Interviewer: The target is a winged helix DNA-binding protein from Solirubrobacterales, possibly one domain of it.

Target sequence: MSAPTAQQTSGRARDVEHVAEGLVPRAGLLTRLLLPEGDRSLTRAEAALLAALEAGPRRVTELAGVLAFAQPTVTQLVGRLDGRGLLERARDPQDGRAVRVTLTPAGRRELATVRASYRTVLREKLADRSDEQVRALAQAIDVLDDLIAALRDDRGPA

Starting binder: DFEDQYEEIIPVLRKYAKVIIDEVRKARKELKDEGDDDESEYDQEIRILKALAEAMKRILRKNLFPDMSDHELDNLVDDLMADPLFFERVFGNQ

Modelled complex:
Amino acid sequence: MSAPTAQQTSGRARDVEHVAEGLVPRAGLLTRLLLPEGDRSLTRAEAALLAALEAGPRRVTELAGVLAFAQPTVTQLVGRLDGRGLLERARDPQDGRAVRVTLTPAGRRELATVRASYRTVLREKLADRSDEQVRALAQAIDVLDDLIAALRDDRGPA
Amino acid sequence: DFEDQYEEIIPVLRKYAKVIIDEVRKARKELKDEGDDDESEYDQEIRILKALAEAMKRILRKNLFPDMSDHELDNLVDDLMADPLFFERVFGNQ
């Protein structure tokens, strides 16, 4: 006669709902708090675009897909970053009308500067956390990678 | 926080959507009047999108965020334009 305890059933459901409601706002806030400020600093979208180029050159359409950005916005950001010498554009060897984008050495240095800045802050804020808390965050990174992969699969082959 | 700003921002940009569109049209006309065949279609689109972004920044600074830093305003506009639904929500009936 009795269903499983409400506590056993609701524990997982509560955790799923907490993640579903809490993850996106916290990721946005972390990014705003961790990135450098100032007139010459990268915007959040610029930093994301440069980071997407670390694995190698990409077409503008591929960048839009990888970043989940509107394609006109990728075009605008590429123009700004090219004007600063942080990336360069070239015709795609396999399709002369497509634009391929590559990170320059200056772009790599700028991205490294941004990463050094937020890594320093994160190390300081994590220094007094328990091993269990740090491990939980590390495991969460792996789960986020899987979630991102699944979400990209849902958007289809394009 | 972004959702709160979004509720304030979208109505303002919709209110001034025709002004923004006119700035974009002016930039596009200037490109045609220049007649420079050396400039690629891709580079021309970059100039058009820059005009769009600058118009949005002027409107947002004047109407909502007069004291926001240039860097923070650039971040805001970049984030708004990155949203695939943004253009439809602001310009969809223009």
């Amino acid at each position: 006669m009795s269903a499983p305890t409400a506590q056993q059933t609701s524990g997982r459901a509560r955790d799923v709902e907490h993640v579903a409601e809490g993850l996106v706002p916290r990721a946005g806030l972390l990014t705003r708090l961790l990135l450098p400020e100032g007139d010459r600093s990268l915007t959040r979208a610029e930093a994301a675009l440069l980071a997407a180029l670390e694995a190698g050159p990409r077409r503008v359409t591929e960048l839009a897909g990888v970043l989940a950005f509107a394609q006109p916005t990728v075009t605008q950001l590429v123009g700004r970053l090219d004007g600063r010498g942080l990336l360069e554009r070239a015709r795609d060897p396999q399709d002369g009308r497509a634009v391929r984008v590559t990170l320059t050495p200056a772009g790599r240095r700028e991205l490294a500067t941004v990463r050094a800045s937020y890594r320093t802050v994160l190390r300081e804020k994590l220094a007094d956390r328990s091993d269990e808390q740090v491990r939980a965050l590390a495991q969460a990174i792996d789960v986020l990678d899987d979630l991102i992969a699944a979400l990209r699969d849902d958007r289809g082959p394009a | 926080d972004f959702e709160d700003q979004y509720e304030e921002i979208i109505p303002v940009l919709r209110k001034y959507a025709k002004v923004i569109i006119d700035e974009v049209r002016k930039a596009r006309k200037e490109l045609k009047d220049e007649g420079d065949d050396d400039e690629s279609e891709y580079d021309q689109e970059i100039r058009i999108l820059k005009a769009l972004a600058e118009a949005m920044k002027r409107i947002l600074r004047k109407n909502l965020f007069p004291d926001m830093s240039d860097h923070e305003l650039d971040n805001l506009v970049d984030d708004l334009m990155a949203d695939p639904l943004f253009f439809e929500r602001v310009f969809g009936n223009q």

Designer: Every structure and outcome here comes from computation, not from measurement.

Interviewer: The first round changes the binder's L to K at position 76 and D to E at position 78. Would you expect that to destabilise the complex?

Designer: Yes, it is likely to be greatly destabilised, and no reliable bound arrangement emerges. On the binder's third helix, L76 only grazes the target's R44, but D78 hydrogen-bonds to the target's T43, rests against A45 and forms a salt bridge with R80, despite the like-charged E46 nearby. A longer acid may not fit there, and lysine may repel R44. Either swap could be responsible.

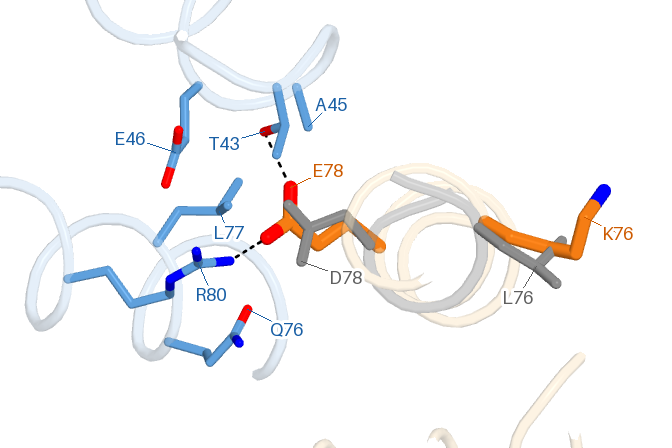
The swaps at binder positions 76 and 78 near target T43, A45, E46 and R80, with old side chains gray, new ones orange and target residues blue. Dashes in these pictures mark polar contacts in a single prediction; only those that persist from model to model count as bonds in the text.

Interviewer: How does N to Q at position 75 compare with the baseline in affinity?

Designer: It is predicted to fall short. Both amides lie against the target's T43 and R44 and hydrogen-bond to the R44 backbone, so the contacts don't explain the loss. Perhaps the longer glutamine makes that bond less comfortably.

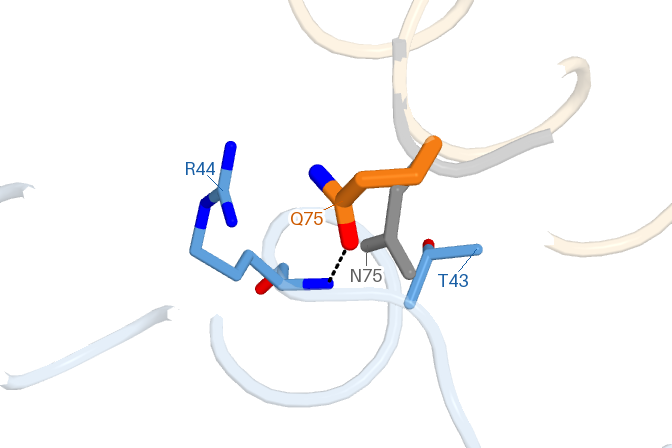
N to Q at binder position 75, beside target T43 and R44.

Interviewer: Would D to Y at position 43, with A to I at position 82, compromise the binder's hold?

Designer: Unlikely; the hold probably stays about the same, so neither is kept. On the second helix, position 43 gives up its salt bridge to the target's R89, and neighbouring Y42 loses the target's V60, T75 and V99. On the third, isoleucine keeps alanine's contacts with the target's F69 and A70 and adds T73. Gains and losses may cancel.

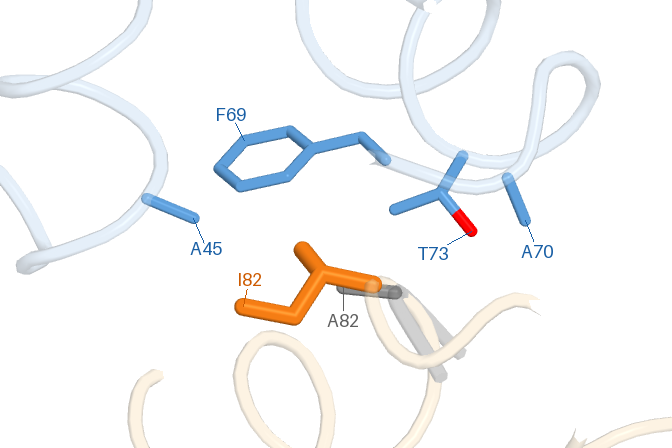
A to I at binder position 82, near target F69, A70 and T73.

Interviewer: Would K to G at position 50, with E to Q at position 72, help or hurt the interaction?

Designer: Help, by the prediction, and the pair becomes the baseline. Neither original residue touches the target consistently. Afterwards G50, on the second helix, just brushes the target's Q76, while Q72, on the third, still has no stable partner. The contacts explain little, and I can't credit either swap alone.

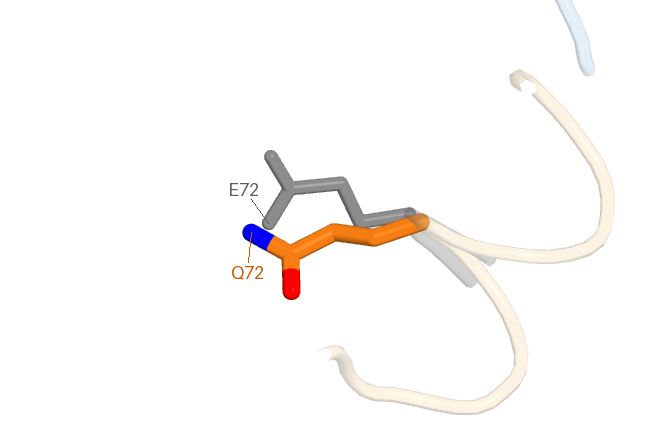
E to Q at binder position 72, with no target residue near enough to draw.

Interviewer: Would you expect E to D at position 3 to destabilise the complex?

Designer: No, stability likely stays about the same, and the baseline stands. Neither acid on this first helix has a lasting target contact, which may be why length matters little. Elsewhere, the binder's H71 gains a hydrogen bond to the backbone of the target's S41, without evident benefit.

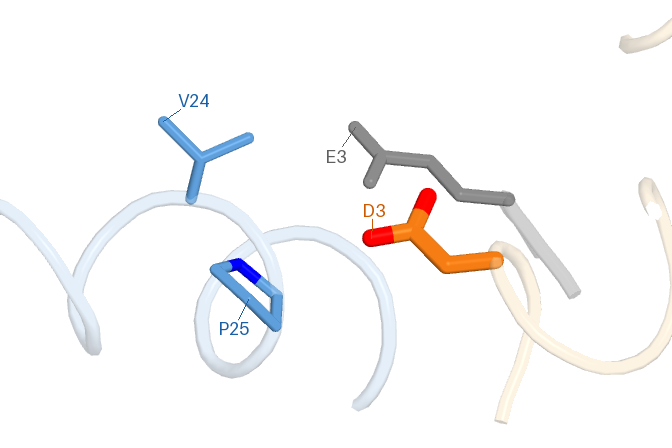
E to D at binder position 3, with target V24 and P25.

Interviewer: How does A to V at position 82, on its own, compare with the baseline?

Designer: It outperforms it in predicted affinity and is carried forward. Like alanine, valine sits against the target's F69 and shares a backbone hydrogen bond with A70. With the partners unchanged, I infer that a little more hydrophobic bulk fits the aromatic ring better while preserving that bond.

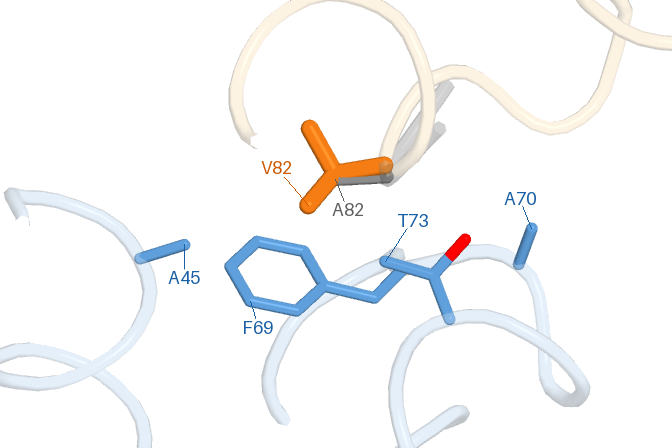
A to V at binder position 82, among target A45, F69, A70 and T73.

Interviewer: Would I to Q at position 46, with V to T at position 82, compromise the hold?

Designer: Yes, probably severely, so both are dropped. I46, on the second helix, lies across the target's T75 and G79. Glutamine keeps G79 but trades T75 for Q76, and the binder's Y42 loses T75 and R89. Threonine retains valine's contacts but puts a hydroxyl beside the target's F69. Both swaps make a nonpolar contact polar, and either could be costly.

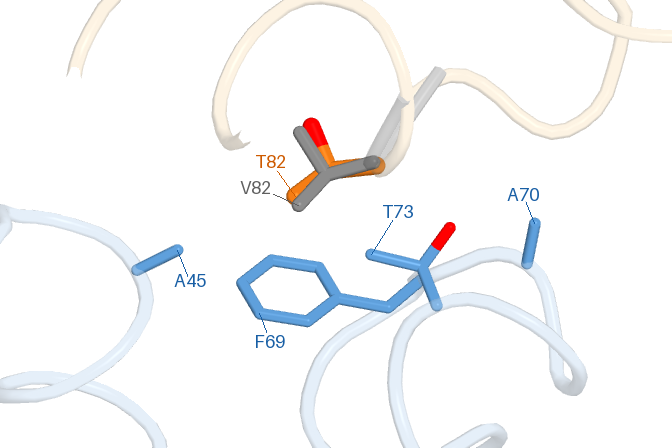
V to T at binder position 82, near target F69 and A70.

Interviewer: Would D to K at position 79 help or hurt?

Designer: It is predicted to hurt badly. D79, on the third helix, forms a salt bridge with the target's R44. Lysine loses that and brings its positive charge close to the target's R32. Attraction apparently turns into repulsion, suggesting that this arginine-bearing patch prefers an acid.

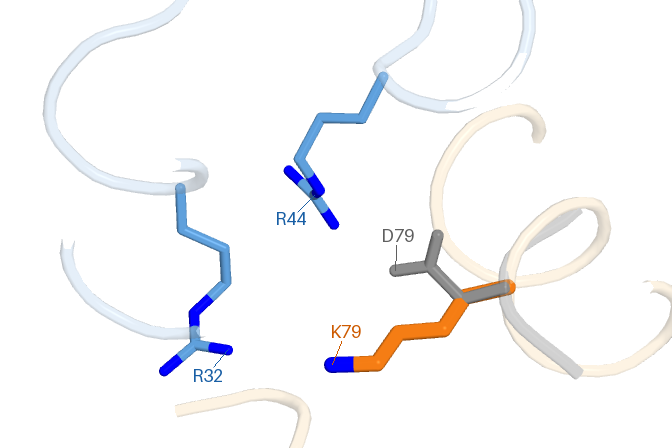
D to K at binder position 79, with target R32 and R44.

Interviewer: Would you expect D to E at position 79, with V to L at position 82, to destabilise the complex?

Designer: Yes, it is likely destabilised, and the baseline stays. Glutamate preserves the bridge to the target's R44. Leucine still meets F69 but loses the backbone bond to A70, and the binder's N75 stops packing against R44. The second helix gains contacts with the target's T75, Q76 and R89, apparently too little to compensate. Longer side chains may displace the third helix, though I can't separate their effects.

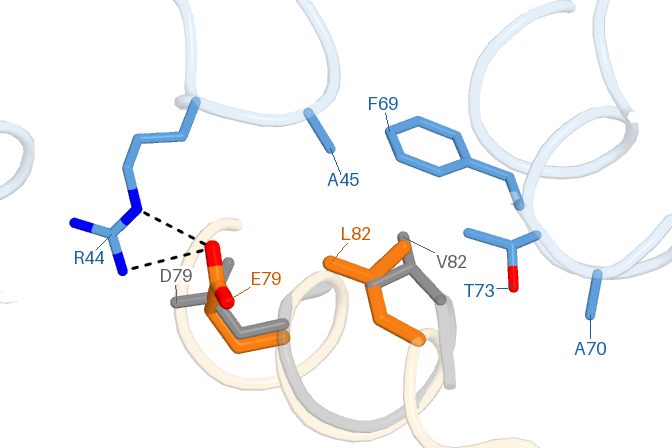
D to E at binder position 79 and V to L at 82, with target R44, F69 and A70.

Interviewer: How does M to A at position 81 compare with the baseline?

Designer: Its modelled affinity matches closely, and methionine stays. Both residues touch the target's T73 and hydrogen-bond to it through their own backbone. That bond needs no long side chain, which may be why trimming costs so little.

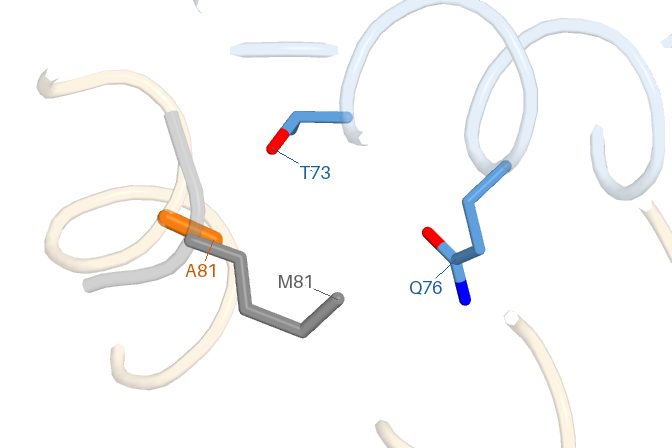
M to A at binder position 81, beside target T73 and Q76.

Interviewer: Would Y to A at position 42, with D to A at position 79, compromise the hold?

Designer: Yes, it would likely loosen greatly. In the baseline, Y42 rests on the target's T75, R89 and V99, whereas alanine scarcely reaches R89. A79 only skims the target's R44, with no salt bridge. Two helices each lose an apparent anchor, and how the damage divides is unknown.

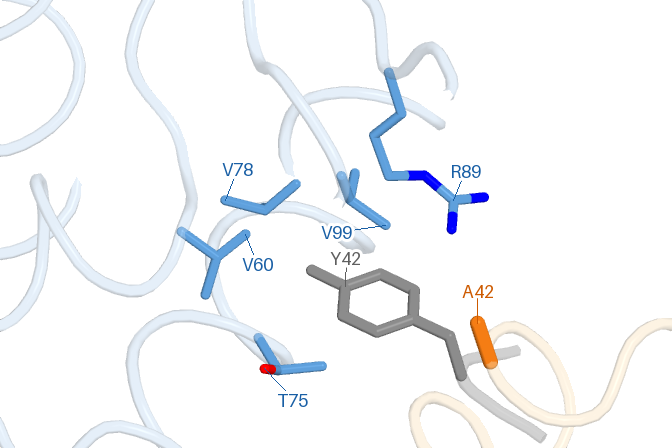
Y to A at binder position 42, facing target V60, T75, V78, R89 and V99.

Interviewer: Would L to R at position 49, with V to K at position 82, help or hurt?

Designer: Hurt, and by a large predicted margin. L49, on the second helix, covers the target's P72, T75 and Q76, and arginine lets go of T75. Lysine stays against F69 but loses the backbone bond to A70. The binder's D78 also stops packing on the target's T43 and moves away from E46. Long, charged side chains plausibly suit these nonpolar contacts poorly, though neither swap is isolated.

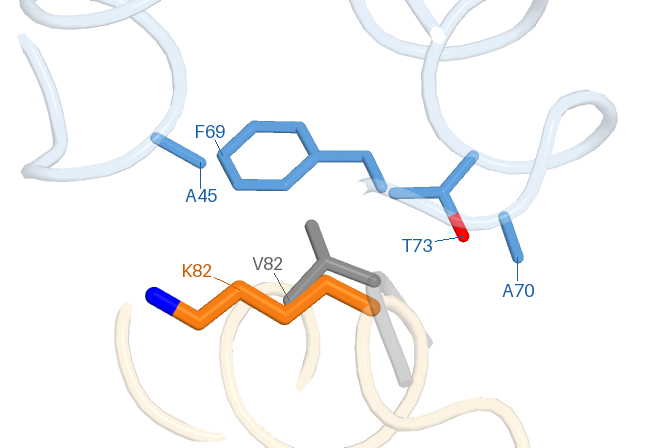
V to K at binder position 82, near target F69, A70 and T73.

Interviewer: Would you expect F to Y at position 2, with I to V at position 10, to destabilise the complex?

Designer: No, stability is likely much the same, and neither is adopted. F2 leans on the target's R32, a contact tyrosine doesn't sustain. Position 10 has no regular target partner either way. These first-helix positions seem to contribute little.

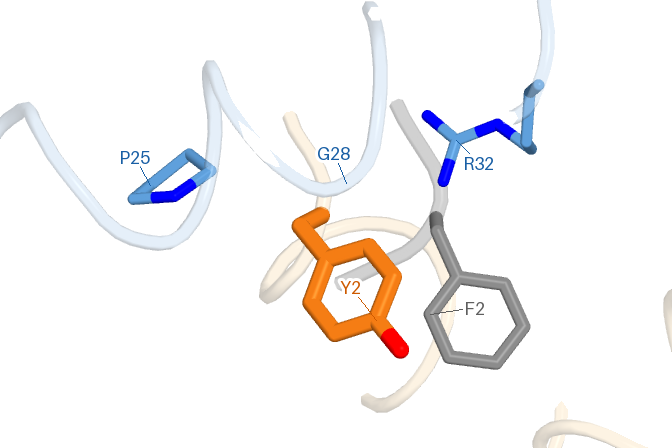
F to Y at binder position 2, with target P25, G28 and R32.

Interviewer: How does H to L at position 71, with M to N at position 81, compare with the baseline?

Designer: Its predicted affinity falls far short. H71, on the third helix, nestles against the target's loop at G38, S41 and T43 and hydrogen-bonds to the G38 backbone. Leucine has no polar group for that and keeps only T43. Asparagine retains the backbone bond to the target's T73 but loses the packing that even alanine keeps. Either loss could matter.

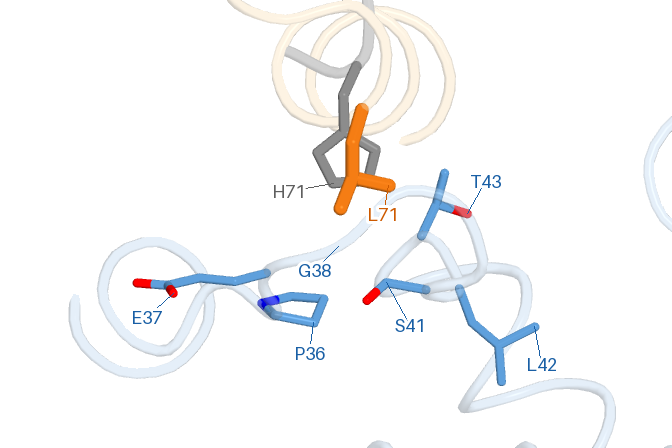
H to L at binder position 71, against the target loop containing G38, S41 and T43.

Interviewer: Would N to L at position 75, with P to E at position 84, compromise the hold?

Designer: Yes, probably drastically; the model no longer places the binder with confidence. Leucine's side chain cannot replace N75's hydrogen bond to the backbone of the target's R44. P84 only lightly touches the target's A68 and A70, but proline may shape the binder loop it occupies. Both explanations remain possible.

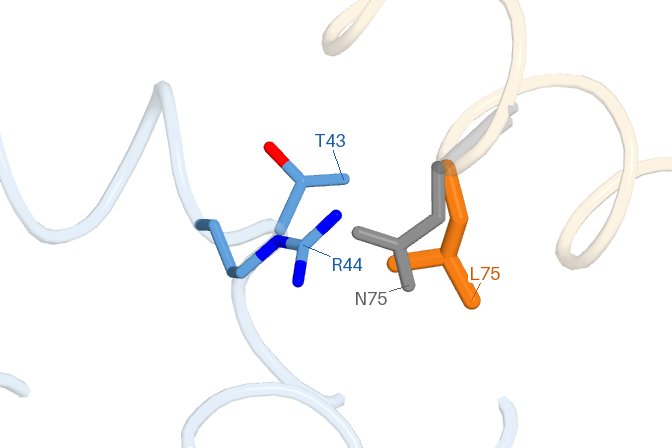
N to L at binder position 75, beside target T43 and R44.

Interviewer: Would Y to M at position 42, with D to L at position 74, help or hurt?

Designer: The prediction says help, and both enter the baseline. Methionine keeps tyrosine's contacts with the target's T75, R89 and V99 and adds V78, perhaps because a flexible chain follows that surface better. On the third helix, D74 hardly meets the target's T43, whereas leucine packs against both T43 and R80. Arginine's hydrocarbon stem can accept a nonpolar neighbour. Both swaps add packing, so neither gets sole credit.

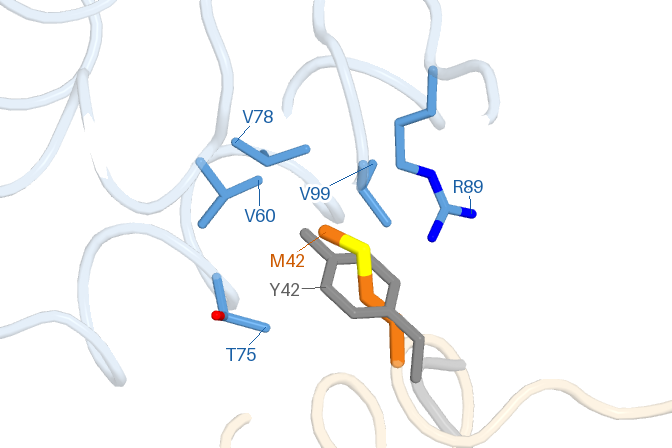
Y to M at binder position 42, facing target T75, V78, R89 and V99.

Interviewer: Which design comes out best overall?

Designer: That one, which is predicted to bind far better than the start. It carries M42, G50, Q72, L74 and V82.

Final binder: DFEDQYEEIIPVLRKYAKVIIDEVRKARKELKDEGDDDESEMDQEIRILGALAEAMKRILRKNLFPDMSDHQLLNLVDDLMVDPLFFERVFGNQ

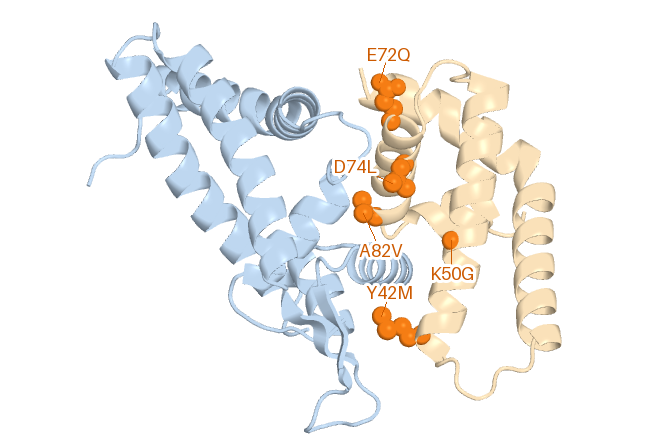
The whole final complex, with the target pale blue, the binder pale orange and the side chains that differ from the start as orange spheres.

Interviewer: What does this target want from a binder?

Designer: The predictions favor two helices doing most of the work. The second presents hydrophobic M42, I46 and L49 to the target's surface around P72, T75, V78, G79 and V99, with D43 pairing with R89.

The third combines polar fit with packing. It has H71 against the target's G38 loop, a short amide at 75 for the R44 backbone, and aspartates at 78 and 79 for R80 and R44. Leucine at 74 lies over the target's T43 and R80, and compact, nonpolar valine at 82 meets F69 while keeping the backbone bond to A70. Position 81 tolerates alanine, and the first helix accepts the conservative swaps tried.

The clearest things to avoid are a positive charge at 79 and a longer amide at 75. Paired swaps also argue, less directly, against lengthening D78, stripping polarity from 71 or 75, shrinking 42 to alanine, and putting polar or charged side chains at 46, 49 or 82.